Biochemist: A phenylalanine follows a proline in a loop at the binding site of our target, a DUF4136 domain-containing protein from Mucilaginibacter.

The target sequence is: MLAACGTMGQIGDSVRFSTSTAKLESALDSLYKNYPEYKIPATWAKYKSSIVKASPFTEDKFFYFKSNPEELYYVVLINDSVMTDDSARTRLAIRAVNRGSDKWILESGLDNDEEEAVIKRFDDEIVSKLRVYTKSKVLKEE

The starting minibinder, of 81 residues, is: EESLAEKIKGKKEKALEDLKKESDPEKIMEIILDFFNRAEIARLILRNQSDDEESEKEIEAVLEIAKEFSSELKSILKSLQ

The two are predicted to dock like this:
């Protein structure tokens, strides 16, 4: 039942890293330093205004892709280790995408091919680079 | 008939009730994250529908419910450990 409702407000499965939140944040800093094109451009900054953080366990992250198609990913960094002391575990989850309008596209607004493309782009361009910067295996839920 | 904020309030009560019964840390985190995910999605749905004053009030209601959840959660997590 929860798997059938696996759209817990995210697109695809969470991507797990066996690392601390601080280390993943540092990897994100490296990503933006080496690939500034993923930073949200000024003309798209207005789309962030609808995102208001209310969870102490997540941090909002945004990744911009300038073409094929042009879109902005709203991603959350989830700190799994808040409940425990013994291991550093973090996740990234795609919450929504924006294609240049006032409306964010949620999982329910994507057909299967579109959803697969969103996930593949995130894996290919973002996750792959973060794996290098964290020097950790990416643990993907199956 | 039931507003999205009212649905989120019901989900808050259910989540808090479930947390009082749960002892597995991973399942506890899943219940917590599921609630916040649903509250965030509700706010995005409301923002997508309209930006008028009534939608803004409902968005604020959902935010307040999420803040109440966080406050009650502190008490529950303390009592579990």
């Amino acid at each position: 039942m929860l798997a059938a409702c696996g759209t817990m407000g995210q697109i695809g499965d969470s991507v797990r890293f066996s690392t601390s939140t601080a280390k993943l944040e540092s990897a994100l800093d490296s990503l933006y330093k080496n690939y500034p094109e993923y930073k949200i451009p000024a003309t798209w900054a207005k789309y962030k205004s609808s995102i208001v953080k209310a969870s102490p366990f997540t941090e909002d992250k945004f990744f911009y892709f300038k073409s094929n198609p042009e879109e902005l990913y709203y991603v959350v960094l989830i700190n799994d280790s808040v409940m425990t002391d013994d291991s550093a575990r973090t996740r990234l989850a795609i919450r929504a995408v924006n294609r240049g309008s006032d409306k964010w596209i949620l999982e329910s607004g994507l057909d299967n091919d579109e959803e697969e493309a969103v996930i593949k782009r995130f894996d290919d361009e973002i996750v792959s680079k973060l794996r290098v910067y964290t020097k950790s295996k990416v643990l993907k839920e199956e | 008939e039931e507003s999205l904020a009212e649905k989120i309030k019901g989900k808050k009560e259910k989540a808090l009730e479930d947390l009082k019964k749960e002892s597995d840390p991973e399942k506890i985190m899943e219940i917590i994250l599921d609630f916040f995910n649903r509250a965030e999605i509700a706010r995005l749905i409301l923002r997508n529908q309209s930006d008028d004053e009534e939608s803004e009030k409902e968005i604020e209601a959902v935010l307040e419910i999420a803040k109440e959840f966080s406050s009650e959660l502190k008490s529950i997590l303390k009592s579990l450990q």

Structural biologist: That is the target's Phe57, which the binder meets with its second and third helices. Every structure and outcome I describe is a computed prediction, unconfirmed by experiment. Each mutant is made from, and compared with, the best design so far, the incumbent.

Biochemist: What is the expected effect of E40L+L44I?

Structural biologist: It is expected to enhance binding and becomes the incumbent. On binder helix 2, Glu40 rests against target Tyr74, whereas Leu40 also reaches Ala54 and Arg95. Ile44 keeps the old leucine's contact with target Leu106 and adds Ile51 and Tyr74. Nonpolar side chains seem to suit this largely hydrophobic patch, though neither replacement is tested alone.

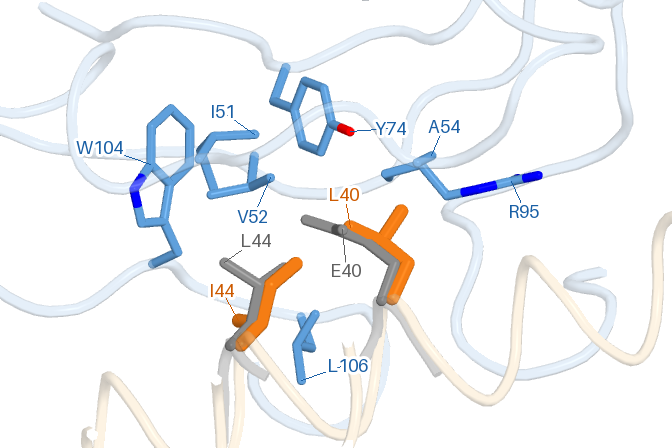
E40L+L44I near target Ile51, Tyr74, Arg95 and Leu106, with old side chains gray, new ones orange and target residues blue. In every panel, a dashed line is a polar contact in that particular model; the text counts only contacts that most of the models share.

Biochemist: How would affinity compare with D34E+N37A?

Structural biologist: Predicted affinity is far lower, and the binder cannot be placed reliably. On helix 2, Asp34 only grazes target Met8, but Asn37 hydrogen-bonds to that residue's backbone and to target Arg95. An alanine side chain cannot make those bonds, which may matter in this background.

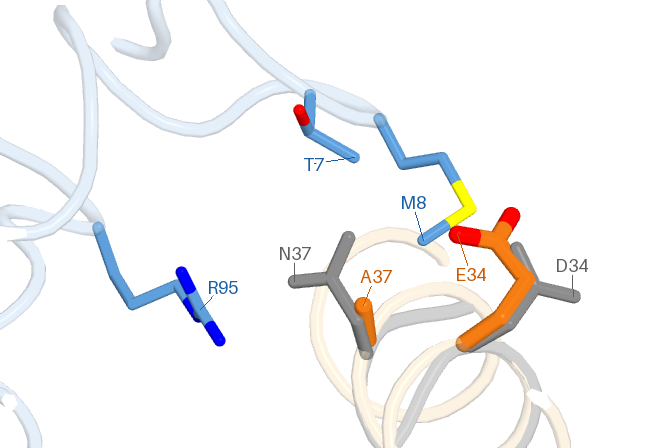
D34E+N37A overlaid on the earlier pose, beside target Thr7, Met8 and Arg95.

Biochemist: Would M29F change the binder's grip?

Structural biologist: Its grip is predicted to tighten, so the replacement stays. Met29 on helix 2 touches target Val82 and Met83. Phe29 keeps both and extends to Phe57, Ile78, Asn79 and Asp80, suggesting that a broad ring better fills the space between these loops. Elsewhere, binder Glu30 gains a salt bridge to target Arg91, and binder Ile41 meets target Met8.

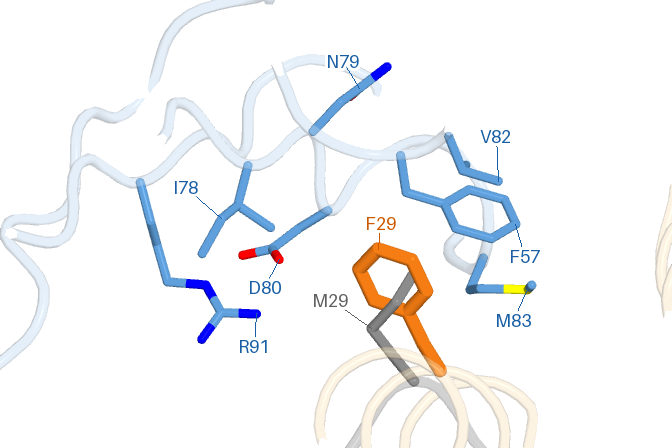
M29F among target Phe57, Ile78, Val82 and Met83.

Biochemist: What happens to binding with N37A+S71K+S75A?

Structural biologist: Computed binding decreases sharply, so the incumbent stands. The binder shifts, and Ala37 lacks the asparagine's hydrogen bond and packing with target Arg95. Positions 71 and 75 on helix 3 have no lasting target contact before or after, but could contribute indirectly.

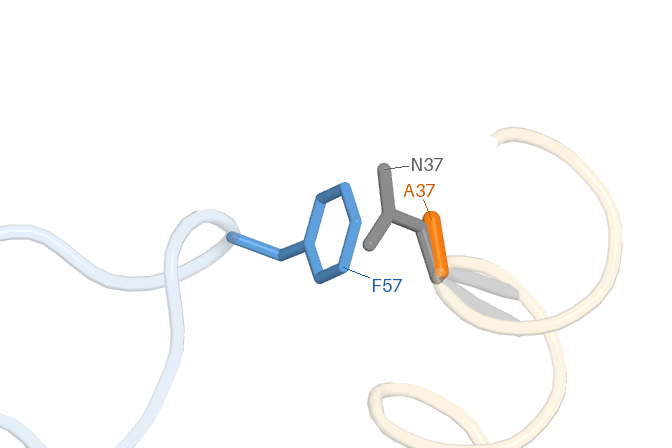
N37A with target Phe57, the old binder overlaid on the new pose.

Biochemist: How would a binder carrying F36R+L40F fare?

Structural biologist: Far worse, by the prediction, which finds no dependable arrangement. Phe36 on helix 2 lies across target Ser55, Pro56 and Phe57, while binder Leu40 fits against Ala54, Tyr74 and Arg95. Arginine may bring an unwelcome charge to that loop, and phenylalanine may crowd the leucine's site.

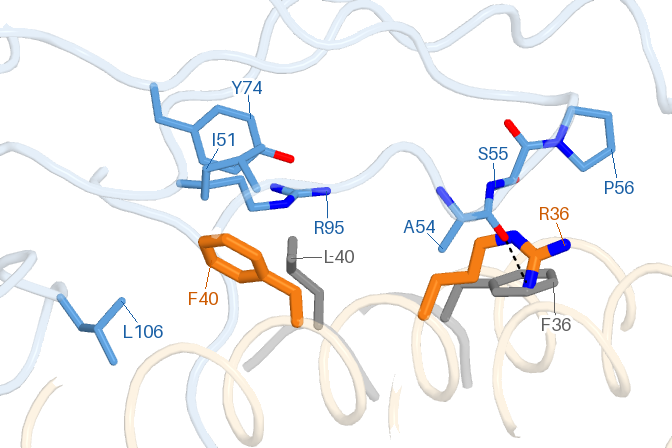
F36R+L40F near target Ser55, Pro56, Tyr74 and Arg95.

Biochemist: What should I expect from L40Y+I41A+N48Q?

Structural biologist: It is expected to diminish binding greatly, and its placement is uncertain. All three replacements alter helix 2 contacts: Leu40 with target Tyr74 and its neighbors, Ile41 with target Met8 and Leu106, and Asn48 with target Lys103 and the Trp104 backbone. Tyrosine may be too bulky, alanine too small, or glutamine too long to preserve the backbone hydrogen bond.

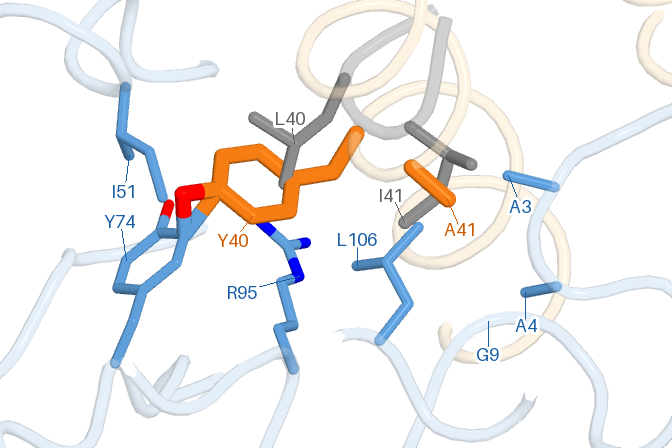
L40Y+I41A near target Gly9, Tyr74, Arg95 and Leu106.

Biochemist: Imagine the incumbent with F29Y+L33K+L80Y. How does affinity compare?

Structural biologist: Modelled affinity is much lower, with no trustworthy complex to inspect. Leu33 on helix 2 sits against target Ile78, so lysine may bury a charge there. Tyr29 adds a hydroxyl to a closely surrounded ring, and binder Leu80 on helix 3 has no regular target contact to lose. Their effects cannot be separated.

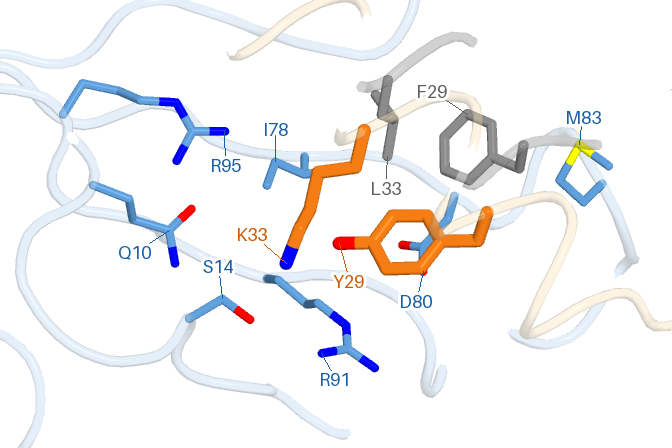
F29Y+L33K near target Ile78, Asp80, Met83 and Arg91.

Biochemist: What would A66R do to the grip?

Structural biologist: The predicted grip loosens greatly, and the mutant is set aside. Ala66 on helix 3 makes no consistent contact with the target, and the arginine version has no reliable placement. The contacts do not explain this loss.

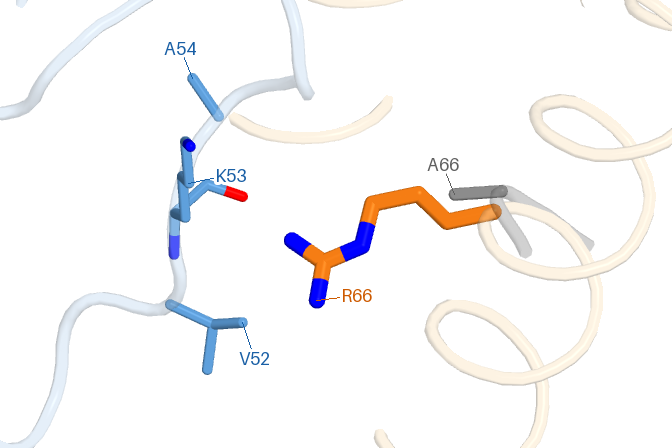
A66R overlaid on the earlier pose, beside target Val52, Lys53 and Ala54.

Biochemist: Suppose the replacements are K11A+F36Y+A66R. What happens?

Structural biologist: Predicted binding increases, and all three carry forward. Arg66 now hydrogen-bonds to the backbone of target Lys53. Tyr36 covers target Ser55, Pro56 and Phe57 as phenylalanine does, and position 11 on helix 1 stays out of the interface. Since A66R alone does badly, its effect apparently depends on one or both companions.

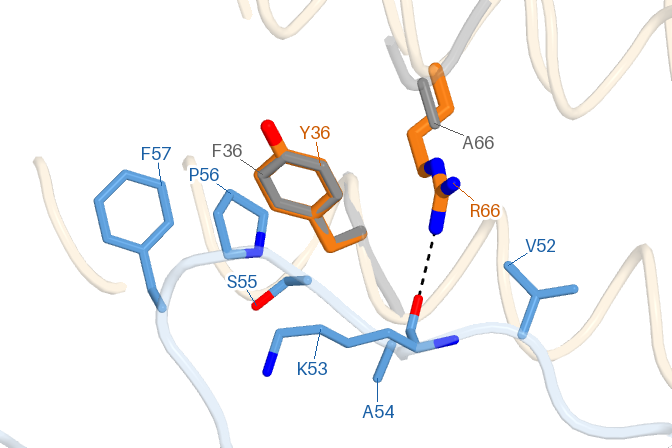
F36Y+A66R along the target loop from Val52 to Phe57.

Biochemist: How would R43L+D52T fare?

Structural biologist: It is predicted to be on par with the incumbent, which remains. On helix 2, Arg43's hydrogen bond to the target Val52 backbone gives way to leucine packing against that valine, plausibly an even trade. Binder loop position 52 has no stable contact either way. Binder Pro25 and Ile44 pick up target Met83 and Tyr74 respectively, while binder Asn37 loses its packing against Arg95.

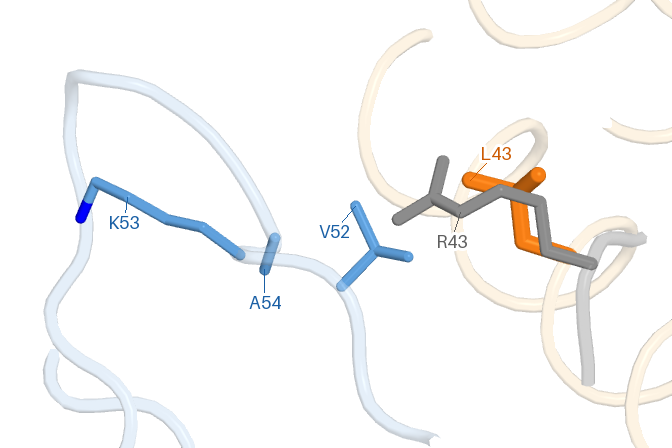
R43L beside target Val52, Lys53 and Ala54.

Biochemist: What effect is expected of I41H+I44T?

Structural biologist: It is expected to weaken binding severely, leaving no convincing complex. In the incumbent, Ile41 touches target Gly9 and Leu106, and Ile44 touches target Ile51 and Leu106. More polar side chains probably cover this greasy surface poorly.

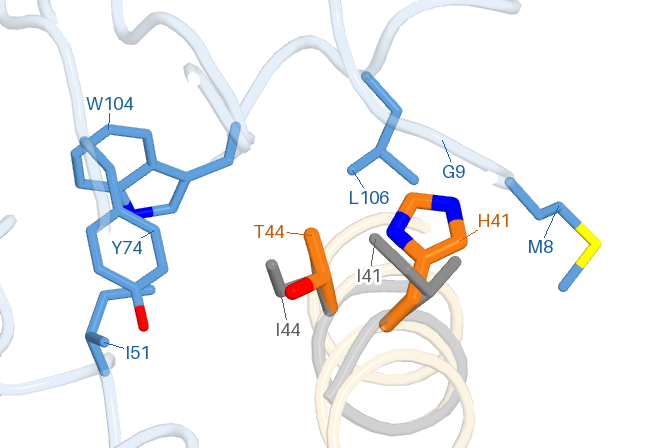
I41H+I44T overlaid on the earlier pose, near target Gly9, Ile51 and Leu106.

Biochemist: Where would affinity stand with F29Y+Y36F?

Structural biologist: Lower than the incumbent's, as predicted. Tyr29 retains the ring's packing, adds target Asp80 and hydrogen-bonds to the Asn79 backbone. Phe36 keeps the same loop partners, and binder Arg43 gains packing against target Val52. These contacts do not account for the decline, and an added hydrogen bond clearly guarantees nothing.

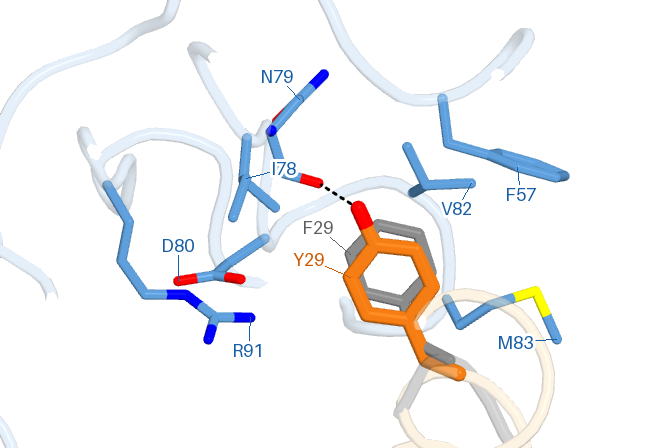
F29Y among target Phe57, Asn79, Asp80 and Met83.

Biochemist: Would Y36W+L40Y alter the grip?

Structural biologist: The modelled grip becomes far looser, and the binder's position is unresolved. Both replacements enlarge side chains already against the target, Tyr36 at the Pro56 loop and Leu40 at Tyr74 and Arg95, so crowding is plausible. Every mutant with a ring at binder position 40 has fared badly, though each carries other changes.

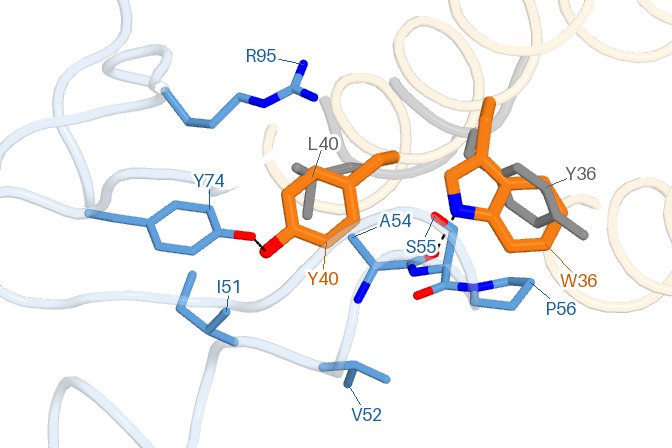
Y36W+L40Y near target Ser55, Pro56, Tyr74 and Arg95.

Biochemist: What does binding do with E26Q+D34F+N37S?

Structural biologist: Computed binding stays about level, so nothing is adopted. On helix 2, Gln26 gives up glutamate's salt bridge to target Arg89 and its contact with Thr84. Ser37 keeps the hydrogen bond to the target Met8 backbone but loses Arg95. Phe34, unlike the aspartate, settles against Met8, perhaps offsetting those losses.

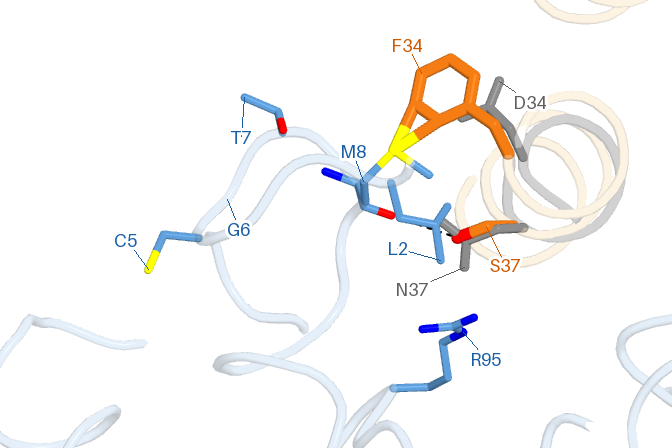
D34F+N37S near target Thr7, Met8 and Arg95.

Biochemist: Were the binder to carry E26F+E30F+Y36F, how would it do?

Structural biologist: Far worse than the incumbent, according to the prediction. Glu26 and Glu30 surrender their salt bridges to target Arg89 and Arg91. Phe26 still touches target Thr84, Phe30 finds no steady partner, and Phe36 loses target Phe57. Removing both acids beside those arginines is probably costly, although Y36F may share the blame.

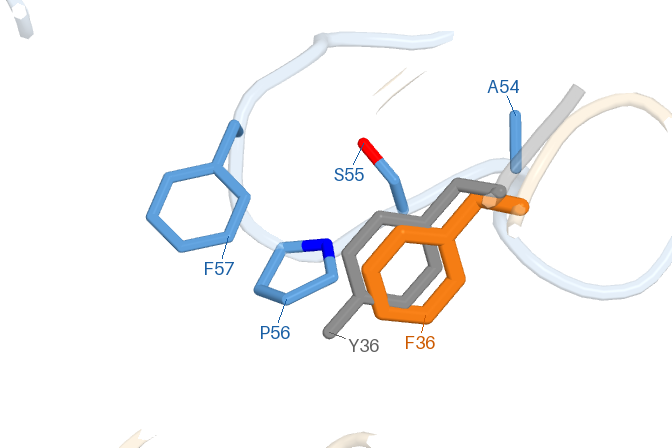
Y36F beside target Ala54, Ser55, Pro56 and Phe57.

Biochemist: And the expected effect of E30D+L33V+L40E?

Structural biologist: It is expected to diminish binding heavily. The shorter Asp30 scarcely reaches target Arg91, while Val33 still meets target Ile78. Glu40 hydrogen-bonds to target Tyr74, but may pay for shedding water in a mostly nonpolar site. Binder Ile41 and Ile44 gain packing around target Arg95, yet binder Asn37 loses its bond to Met8 and its packing against Arg95, and binder Glu26 leaves Thr84.

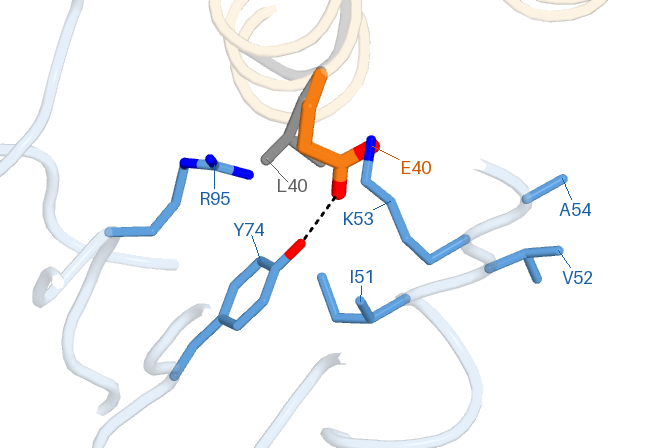
L40E near target Ile51, Ala54, Tyr74 and Arg95.

Biochemist: How would affinity compare with N37A+I45E+S70Y?

Structural biologist: Predicted affinity is higher, making this the incumbent. On helix 3, Ser70 has no persistent target contact, whereas Tyr70 lies against target Pro56 and Phe57. Binder Leu63 also gains target Val52, and Arg66 adds a hydrogen bond to the target Ala54 backbone. On helix 2, Glu45 keeps isoleucine's contact with target Leu106. Ala37 forfeits the asparagine's hydrogen bonds and only brushes target Thr7, Met8 and Arg95. The helix 3 gains may compensate, which could explain why N37A is tolerated here.

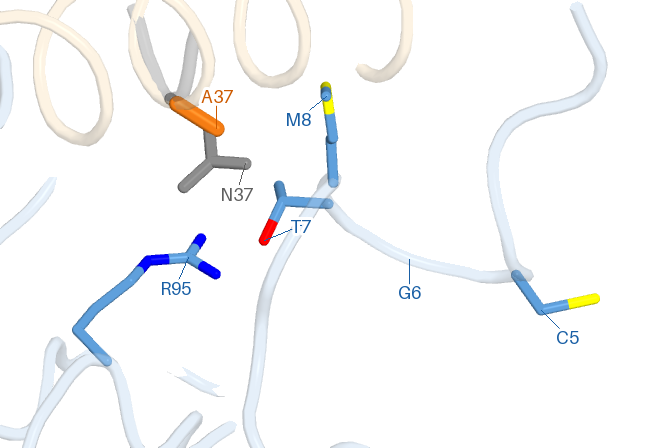
N37A beside target Thr7, Met8 and Arg95.

Biochemist: Which design is best overall?

Structural biologist: That one, carrying K11A+M29F+F36Y+N37A+E40L+L44I+I45E+A66R+S70Y. It is predicted to bind far better than the start, with a confidently modelled interface.

Its sequence is: EESLAEKIKGAKEKALEDLKKESDPEKIFEIILDFYARALIARIELRNQSDDEESEKEIEAVLEIRKEFYSELKSILKSLQ

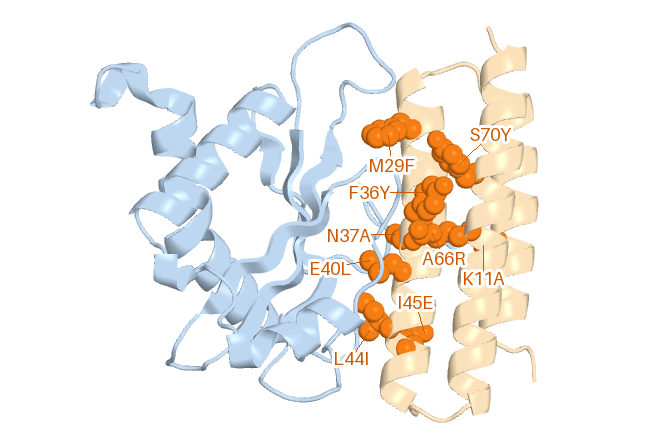
The final complex, with the target pale blue, the binder pale orange and side chains that differ from the start as orange spheres.

Biochemist: So what does this target want from a binder?

Structural biologist: The predictions favor aromatic rings around target Pro56 and Phe57, supplied by binder Phe29, Tyr36 and Tyr70, although only Phe29 shows its benefit in isolation. They favor aliphatic side chains at binder positions 33, 40, 41 and 44, facing target Ile78, Tyr74, Met8, and Ile51 with Leu106, respectively.

Around that core, the favored design pairs Glu26 and Glu30 with target Arg89 and Arg91, while its Arg43, Asn48 and Arg66 hydrogen-bond to the target backbone. Leucine appears acceptable at binder position 43, and the value of Arg66 or Ala37 depends on the accompanying replacements.

On the evidence of combined replacements, the predictions argue against charge at binder positions 33, 36 and 40, tyrosine at 29, tryptophan at 36, rings at 40, small or polar residues at 41 and 44, and losing both salt bridges together.